# Design review of a nanobody against TusB/DsrH

The target was the sulfur relay protein TusB/DsrH from Spongiibacter.

Target sequence: MTLHILQTRQSLQRALPAIAAEDCLLLLADACYLALSDTLPKSHSVYALTDDAILRGITLPDTISGIDMAEFVELSGQHTHSASW

Starting nanobody, numbered sequentially rather than by an antibody scheme: QVQLVESGGGSVQAGGSLRLSCAASGYTFSIHIMGWFRQAPGKEREGVAALGTGISRTYYADSVKGRFTVSLDNAKNTVYLQMNSLKPEDTALYYCAAALRANNKWDRPEYYDYWGQGTQVTVSA

Folding the sequences together gives this model.
């Protein structure tokens, strides 16, 4: 199980070939703008750092779980690998 | 495929306690939220409590905060609902549900993919 950490709008394109069925996505920083489009894989769990979304004026849709920094650490510990894109 | 089996329902007097169990089997690695819902006759199904399995966030309806506790035993793939200080208005059919994807609306039934058959809880005055 890999947690794919996306940090820019372009990160999704780079990560897509590496996303396995059981993997999760985390939106940080400018990747939070991906929440405003329908480009994210619908078959995977998507999290977003709430503070980063708020700073950008983004209201997360119901399909994306907003998390804080402590929850990010916990989520990372639940995955055998993390990859930043 | 995920199967959910509830147990622990029954009758109790007001002020009493019950513990509900929900055992999950099948492709449980894909579960991201497990929740408890309830429905009384003539009422809409409502969210009671939920727990994230990827993150340890718990959620409670205002009407049960301080009285109910949701917890997870990962070794048994079982979620529990400890119900204390029960009131007659807690009488309902209680359902366990599982969501395969993380979401921002723990109390919305439409975000849950699998449901148990329900277990009856009856609280007498």
């Amino acid at each position: 199980m890999t947690l794919h950490i996306l940090q820019t709008r372009q990160s999704l394109q780079r990560a897509l070939p590496a996303i396995a069925a059981e993997d999760c996505l985390l939106l940080l920083a400018d990747a939070c703008y991906l929440a405003l489009s329908d480009t994210l894989p619908k078959s995977h769990s998507v999290y977003a750092l709430t503070d980063d979304a708020i700073l950008r004026g983004i209201t997360l849709p119901d399909t994306i779980s907003g998390i804080d920094m402590a929850e990010f650490v916990e989520l990372s510990g639940q995955h055998t690998h993390s990859a930043s894109w | 495929q995920v199967q959910l089996v509830e147990s622990g329902g029954g009758s109790v007097q007001a002020g009493g306690s019950l513990r509900l169990s929900c055992a999950a089997s099948g492709y449980t690695f894909s579960i991201h939220i497990m929740g408890w819902f309830r429905q009384a006759p003539g009422k809409e199904r409502e969210g009671v409590a939920a727990l994230g399995t990827g993150i340890s966030r718990t959620y409670y309806a205002d009407s049960v905060k301080g009285r109910f506790t949701v917890s997870l035993d990962n070794a048994k793939n079982t979620v529990y609902l400890q119900m204390n200080s029960l009131k007659p208005e807690d009488t309902a059919l209680y359902y366990c549900a599982a969501a395969l994807r993380a979401n921002n609306k723990w109390d919305r039934p439409e975000y849950y993919d699998y449901w148990g058959q329900g277990t009856q809880v009856t609280v007498s005055a």

Every structure and every effect on binding described here was computed by a predictive model, not measured.

## G54L in CDR2

With G54L in place, predicted binding to the target was stronger than for the starting design, the initial baseline. The binder's Gly54 had only grazed the target's Tyr47, Glu74, Leu75 and Gln78, whereas leucine rested against the target's Met1 and Leu75. Both have hydrophobic side chains, so the gain probably came from covering nonpolar surface that glycine could not reach. This mutant became the baseline.

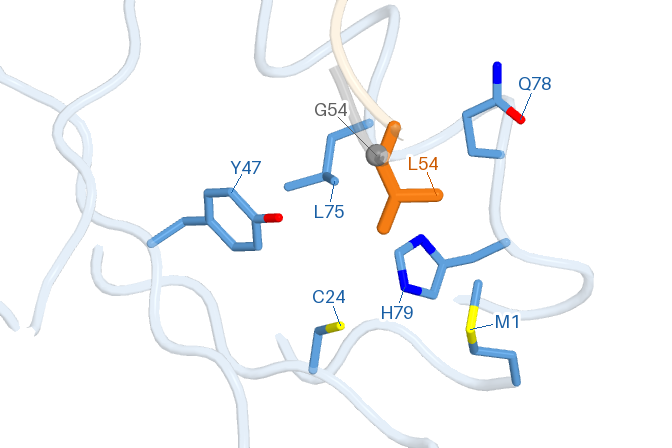
G54L, with the old residue in gray, the new side chain in orange, and target residues including Met1, Tyr47, Leu75 and Gln78 in blue. The close-ups each come from a single predicted structure, whose polar contacts are dashed; only those that persist from model to model count as bonds in the text.

## R101K in CDR3

The model suggested that R101K left affinity for the target about where it was. The binder's Arg101 had hydrogen bonded to the backbone of the target's Lys42 and lain against its Ser43 and His44. Lysine kept the bond and the His44 contact but gave up Ser43. One long, positively charged side chain apparently served as well as the other, and the baseline kept arginine.

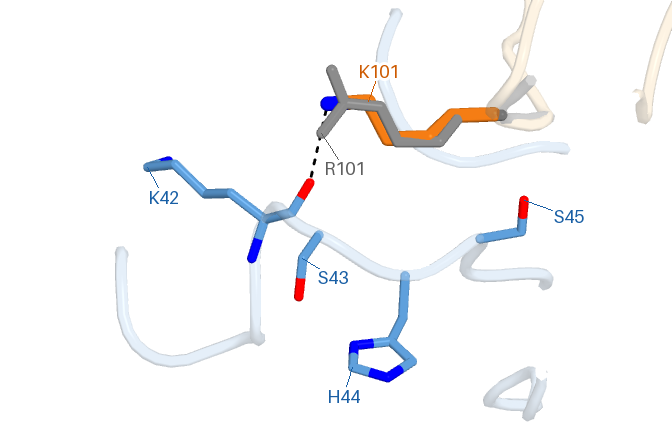
R101K beside the target's Lys42, Ser43, His44 and Ser45.

## S56W in CDR2

Put simply, S56W was predicted to make the nanobody stick less tightly than the baseline. The binder's Ser56 had hydrogen bonded to the target's Glu74 through both backbone and side chain. Tryptophan preserved both kinds of bond and added packing against Glu74, so the contacts did not explain the loss. The bulky ring may have been harder to accommodate beside the target helix than a small hydroxyl group. The mutation was dropped.

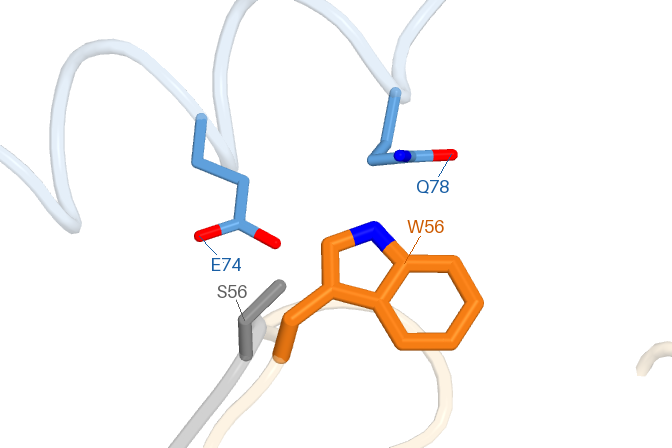
S56W with the target's Glu74 and Gln78.

## N103K in CDR3

With N103K in place, computed binding was about the same as for the baseline. The binder's Asn103 had made only glancing contact with the target's Asp62, Thr63 and Ser65, and lysine settled against Thr63. Meanwhile, the binder's Asn104 lost a hydrogen bond to the backbone of the target's Ile64. These changes may have cancelled out, or neither may have mattered much. Asn103 stayed.

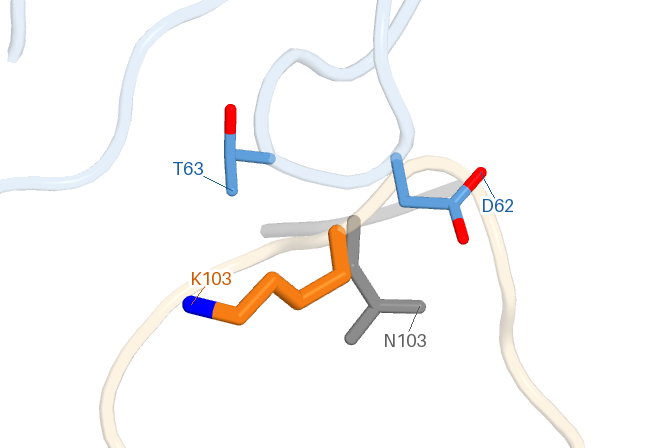
N103K near the target's Asp62 and Thr63.

## H32Q in CDR1

According to the model, H32Q left affinity essentially unchanged. The binder's His32 had hydrogen bonded to Ser45 and Tyr47 on a target strand, while also leaning on Ser45. Glutamine retained the Tyr47 bond and the packing, but not the Ser45 bond. Its amide can donate and accept hydrogen bonds much as histidine's ring does, which plausibly made it an adequate substitute. The baseline did not change.

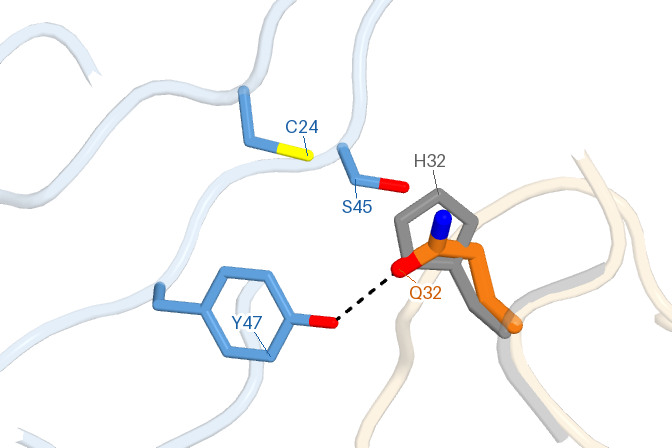
H32Q with the target's Cys24, Ser45 and Tyr47.

## I55F in CDR2

I55F was predicted to loosen the nanobody's hold relative to the baseline. The binder's Ile55 had sat against Glu71 and Leu75 on a target helix. Phenylalanine reached the target's Tyr47, Ile67, Glu71 and Glu74 but no longer met Leu75. The compact aliphatic fit against Leu75 may have been worth more than the ring's wider spread of contacts, and isoleucine was retained.

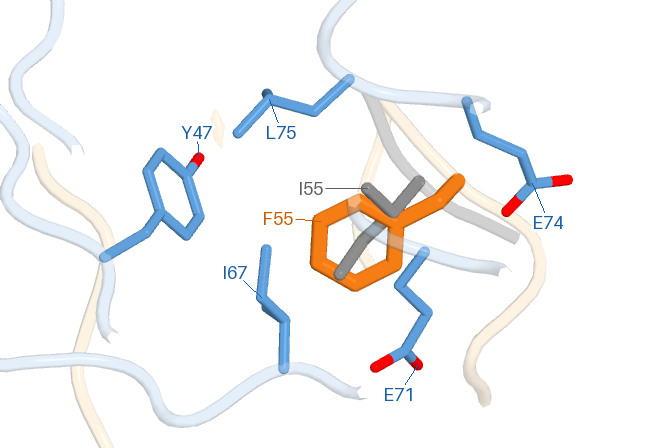
I55F among the target's Tyr47, Ile67, Glu71, Glu74 and Leu75.

## R57G in CDR2

With R57G in place, predicted binding was far weaker than for the baseline. The binder's Arg57 had formed a salt bridge with the target's Glu71 and a hydrogen bond to the backbone of its Gly66. The model could not place the mutant on the target reliably, so there were no new contacts to interpret. Glycine has no side chain to supply either interaction and also makes a loop more flexible. Arg57 therefore looked like an anchor, and it was kept.

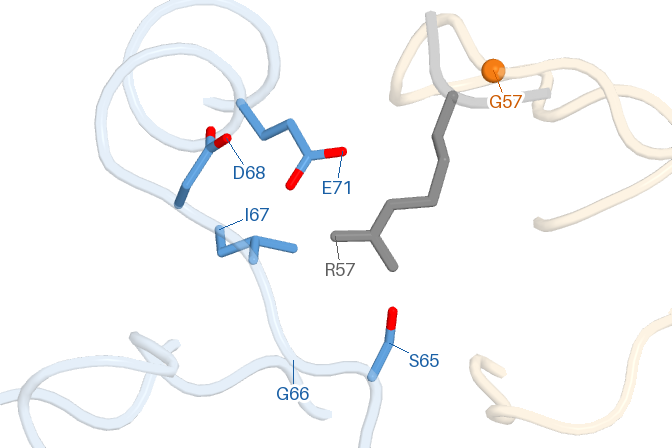
R57G with target residues including Gly66, Asp68 and Glu71.

## A102F in CDR3

The model suggested that A102F left affinity lower than before. The binder's Ala102 had made a backbone hydrogen bond to the target's Ser45 and nestled against its Tyr47. Phenylalanine kept both and also reached the target's Ser65. However, the binder's Asn104 lost its packing and backbone pairing with the target's Asp62, along with its bond to the backbone of the target's Ile64. The ring seemed to win room at the expense of the adjoining loop, and the mutation was not carried forward.

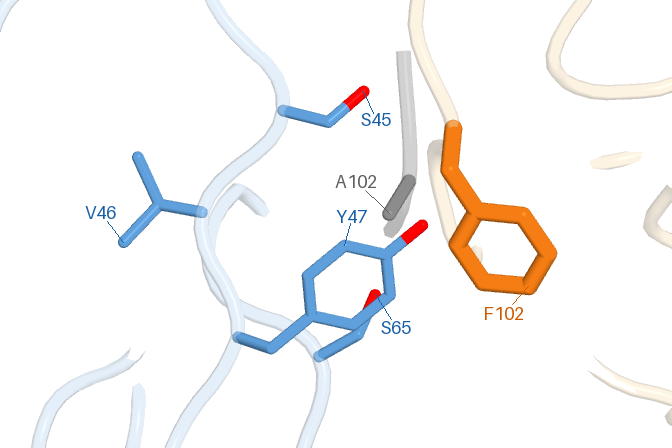
A102F beside the target's Ser45, Val46, Tyr47 and Ser65.

## K105A in CDR3

In the model, K105A made the nanobody stick more tightly than the baseline. Lysine and alanine both lay against the target's Asp62, and lysine had formed no salt bridge there despite its charge. Trimming it may have removed a flexible side chain that was costly to confine and gave little back. The binder's Tyr111 also lost its hydrogen bond to Asp62, so the contacts alone did not account for the gain. The mutant, carrying G54L and K105A, became the baseline.

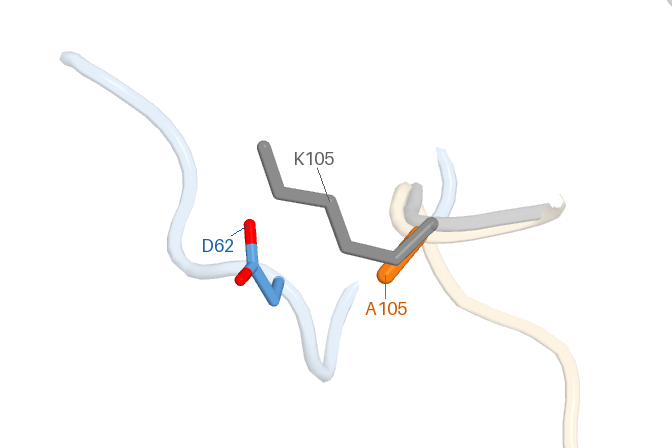
K105A next to the target's Asp62.

## A105E in CDR3

With A105E in place, modelled binding was far weaker than for the new baseline. Glutamate still contacted the target's Asp62, as alanine had, which brought two acidic residues together. Elsewhere, the binder's Arg101 traded packing at the target's Ser43 for Lys42, and the binder's His32 stopped resting on the target's Tyr47. Charge repulsion was the likeliest cause, perhaps compounded by size, since lysine had also done worse than alanine. Ala105 stayed.

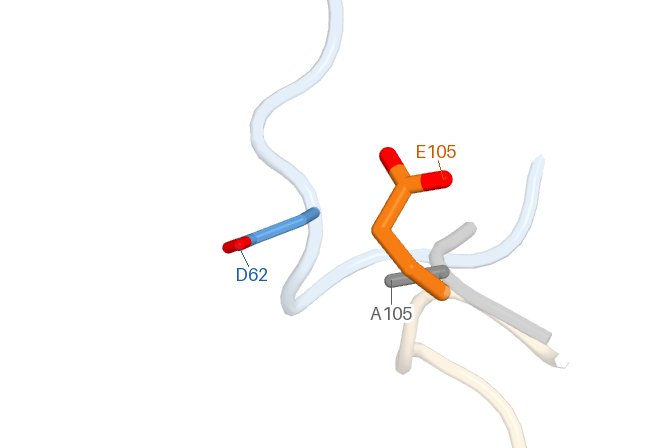
A105E next to the target's Asp62.

## N103I in CDR3

The model indicated that N103I lowered affinity relative to the baseline. The binder's Asn103 had skimmed the target from Asp62 through Ser65, while isoleucine brushed only Asp62 and Thr63. The binder's His32 also lost its packing against the target's Ser45 and Tyr47. These contacts offered no clear explanation. Because lysine had been tolerated here, the loop may have suited a polar residue better than a hydrophobic one branched close to the backbone. The mutation was set aside.

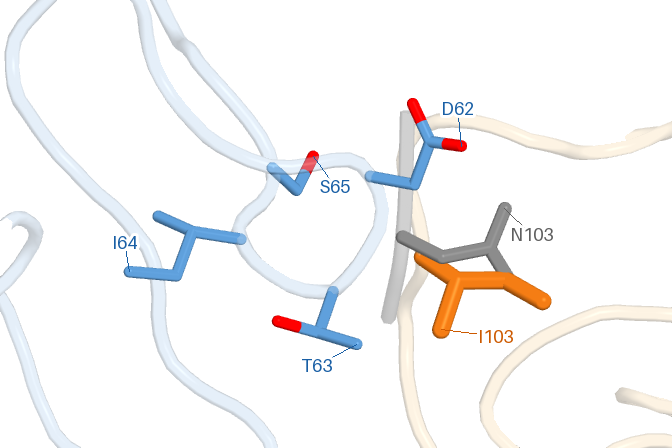
N103I with the target's Asp62, Thr63, Ile64 and Ser65.

## N104M in CDR3

Put simply, N104M was predicted to make the binder hold on less tightly. Methionine preserved the backbone-to-backbone hydrogen bond that the binder's Asn104 had made with the target's Asp62, but its packing moved to the target's Ser65. The binder's Tyr111 and His32 lost their packing against the target's Asp62 and Tyr47 respectively, although its Arg101 gained some against the target's Lys42. The longer, nonpolar side chain may have disturbed the fit around Asp62. The baseline kept asparagine.

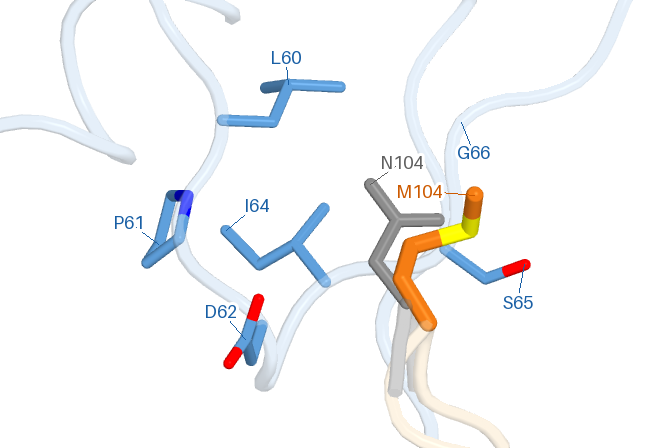
N104M among target residues including Asp62, Ile64 and Ser65.

## L100P in CDR3

With L100P in place, computed binding fell far below that of the baseline. Leucine and proline each made only marginal contact with the target's Ser45, and the differences appeared elsewhere. The binder's Arg101 lost its hydrogen bond to the target's Lys42 backbone, and the binder's His32 lost packing against the target's Ser45 and Tyr47. The binder's Asn103 moved up against the target's Thr63.

Proline restricts the backbone and lacks an amide hydrogen, so a change in the shape of CDR3 was a more plausible cause than any single lost contact. Leu100 was retained.

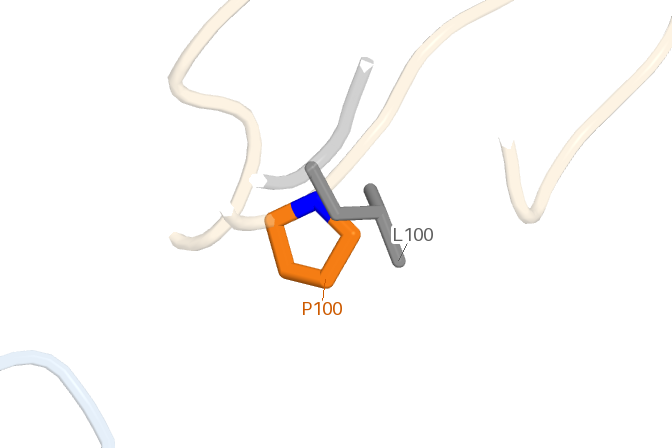
L100P, with no target residue near enough to be drawn.

## R101Y in CDR3

The model suggested that R101Y left affinity roughly at the baseline level. Tyrosine lay along the target's Ser43 and His44 as arginine had, but made no hydrogen bond to the backbone of its Lys42. Together with R101K, this implied that neither that bond nor the positive charge was essential. What all the side chains tried here shared was contact with the target's His44. Arg101 remained.

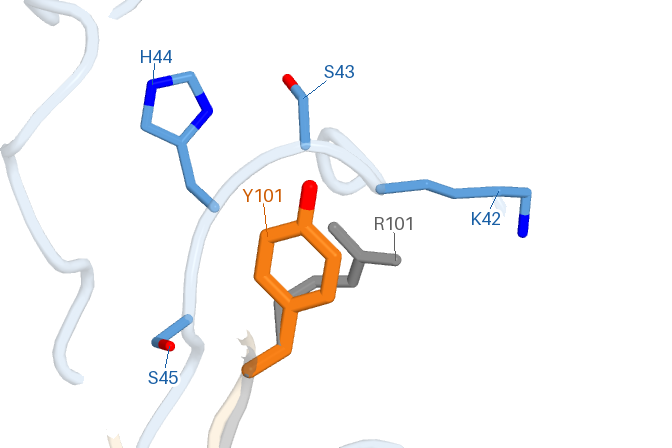
R101Y beside the target's Lys42, Ser43, His44 and Ser45.

## Y111F in CDR3

Y111F was predicted to make the nanobody stick more tightly than the baseline. Since K105A, the binder's Tyr111 had rested against the target's Asp62 without hydrogen bonding to it. Phenylalanine kept that contact and extended it to the target's Thr63, so removing the hydroxyl may have let the ring seat more closely.

The binder's His32 lost its packing against the target's Ser45 and Tyr47 here too, which argued against blaming that change alone for earlier setbacks. Y111F joined G54L and K105A in the baseline.

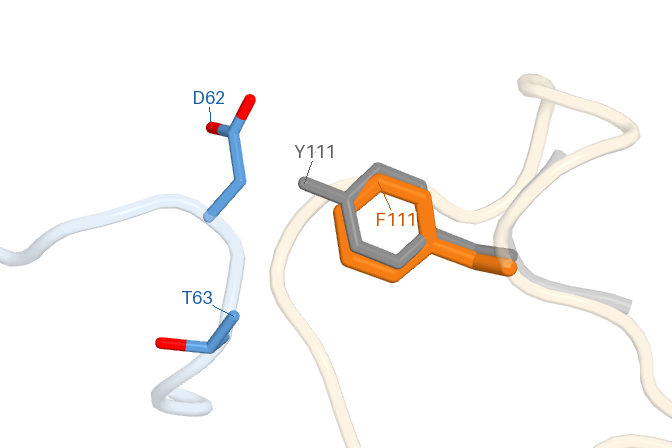
Y111F with the target's Asp62 and Thr63.

## R108K in CDR3

With R108K in place, predicted binding was about the same as for the baseline. The binder's Arg108 had formed a salt bridge with the target's Asp62, and lysine did likewise. Either positive group appeared sufficient, although no uncharged residue was tried to show how much the bridge contributed. The baseline kept arginine.

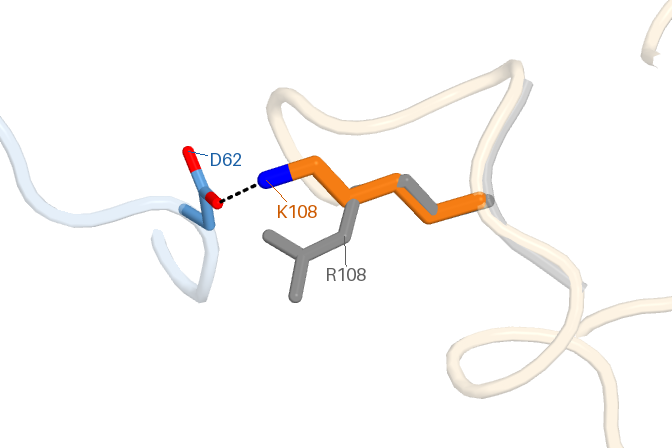
R108K next to the target's Asp62.

## G54L, K105A and Y111F together

The best design overall carried G54L, K105A and Y111F. Its predicted binding was far stronger than that of the starting nanobody, and its interface was modelled with confidence.

Final sequence: QVQLVESGGGSVQAGGSLRLSCAASGYTFSIHIMGWFRQAPGKEREGVAALGTLISRTYYADSVKGRFTVSLDNAKNTVYLQMNSLKPEDTALYYCAAALRANNAWDRPEFYDYWGQGTQVTVSA

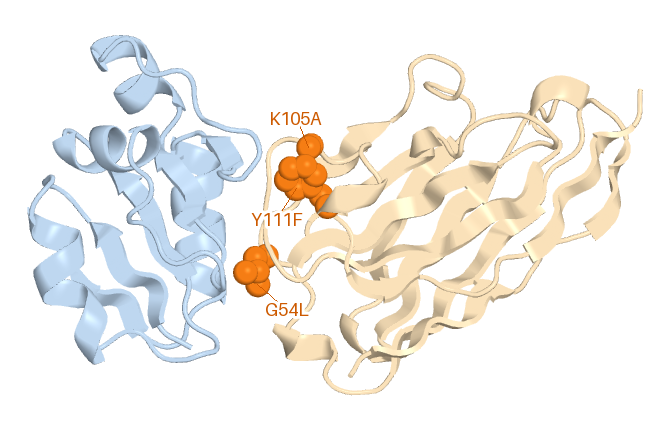
The whole final complex, with the target in pale blue, the binder in pale orange and the side chains changed by G54L, K105A and Y111F as orange spheres.

## What the predictions favored

Against the target's helical face at Glu71, Glu74, Leu75 and Gln78, the predictions favored a CDR2 that combined aliphatic packing with polar anchors. On the binder, this meant leucine at 54, isoleucine at 55, a small hydrogen-bonding serine at 56 and, above all, Arg57 reaching the target's Glu71 and Gly66 backbone.

Along the target's Lys42 to Tyr47, the binder's position 32 accepted histidine or glutamine, and 101 accepted arginine, lysine or tyrosine. Position 102 did better with small alanine than with phenylalanine, and Leu100 appeared to support the loop despite making little contact.

Around the target's Asp62 and Thr63, the preferred binder had Asn104 pairing backbone to backbone, a small neutral residue at 105, phenylalanine at 111 and either arginine or lysine at 108.

The predictions weighed most heavily against removing the binder's Arg57 side chain, placing an acid at 105 or putting proline at 100. They also disfavored bulky aromatics at 55, 56 and 102 and the hydrophobic replacements tried at 103 and 104. Extra contact alone was a poor guide to predicted affinity.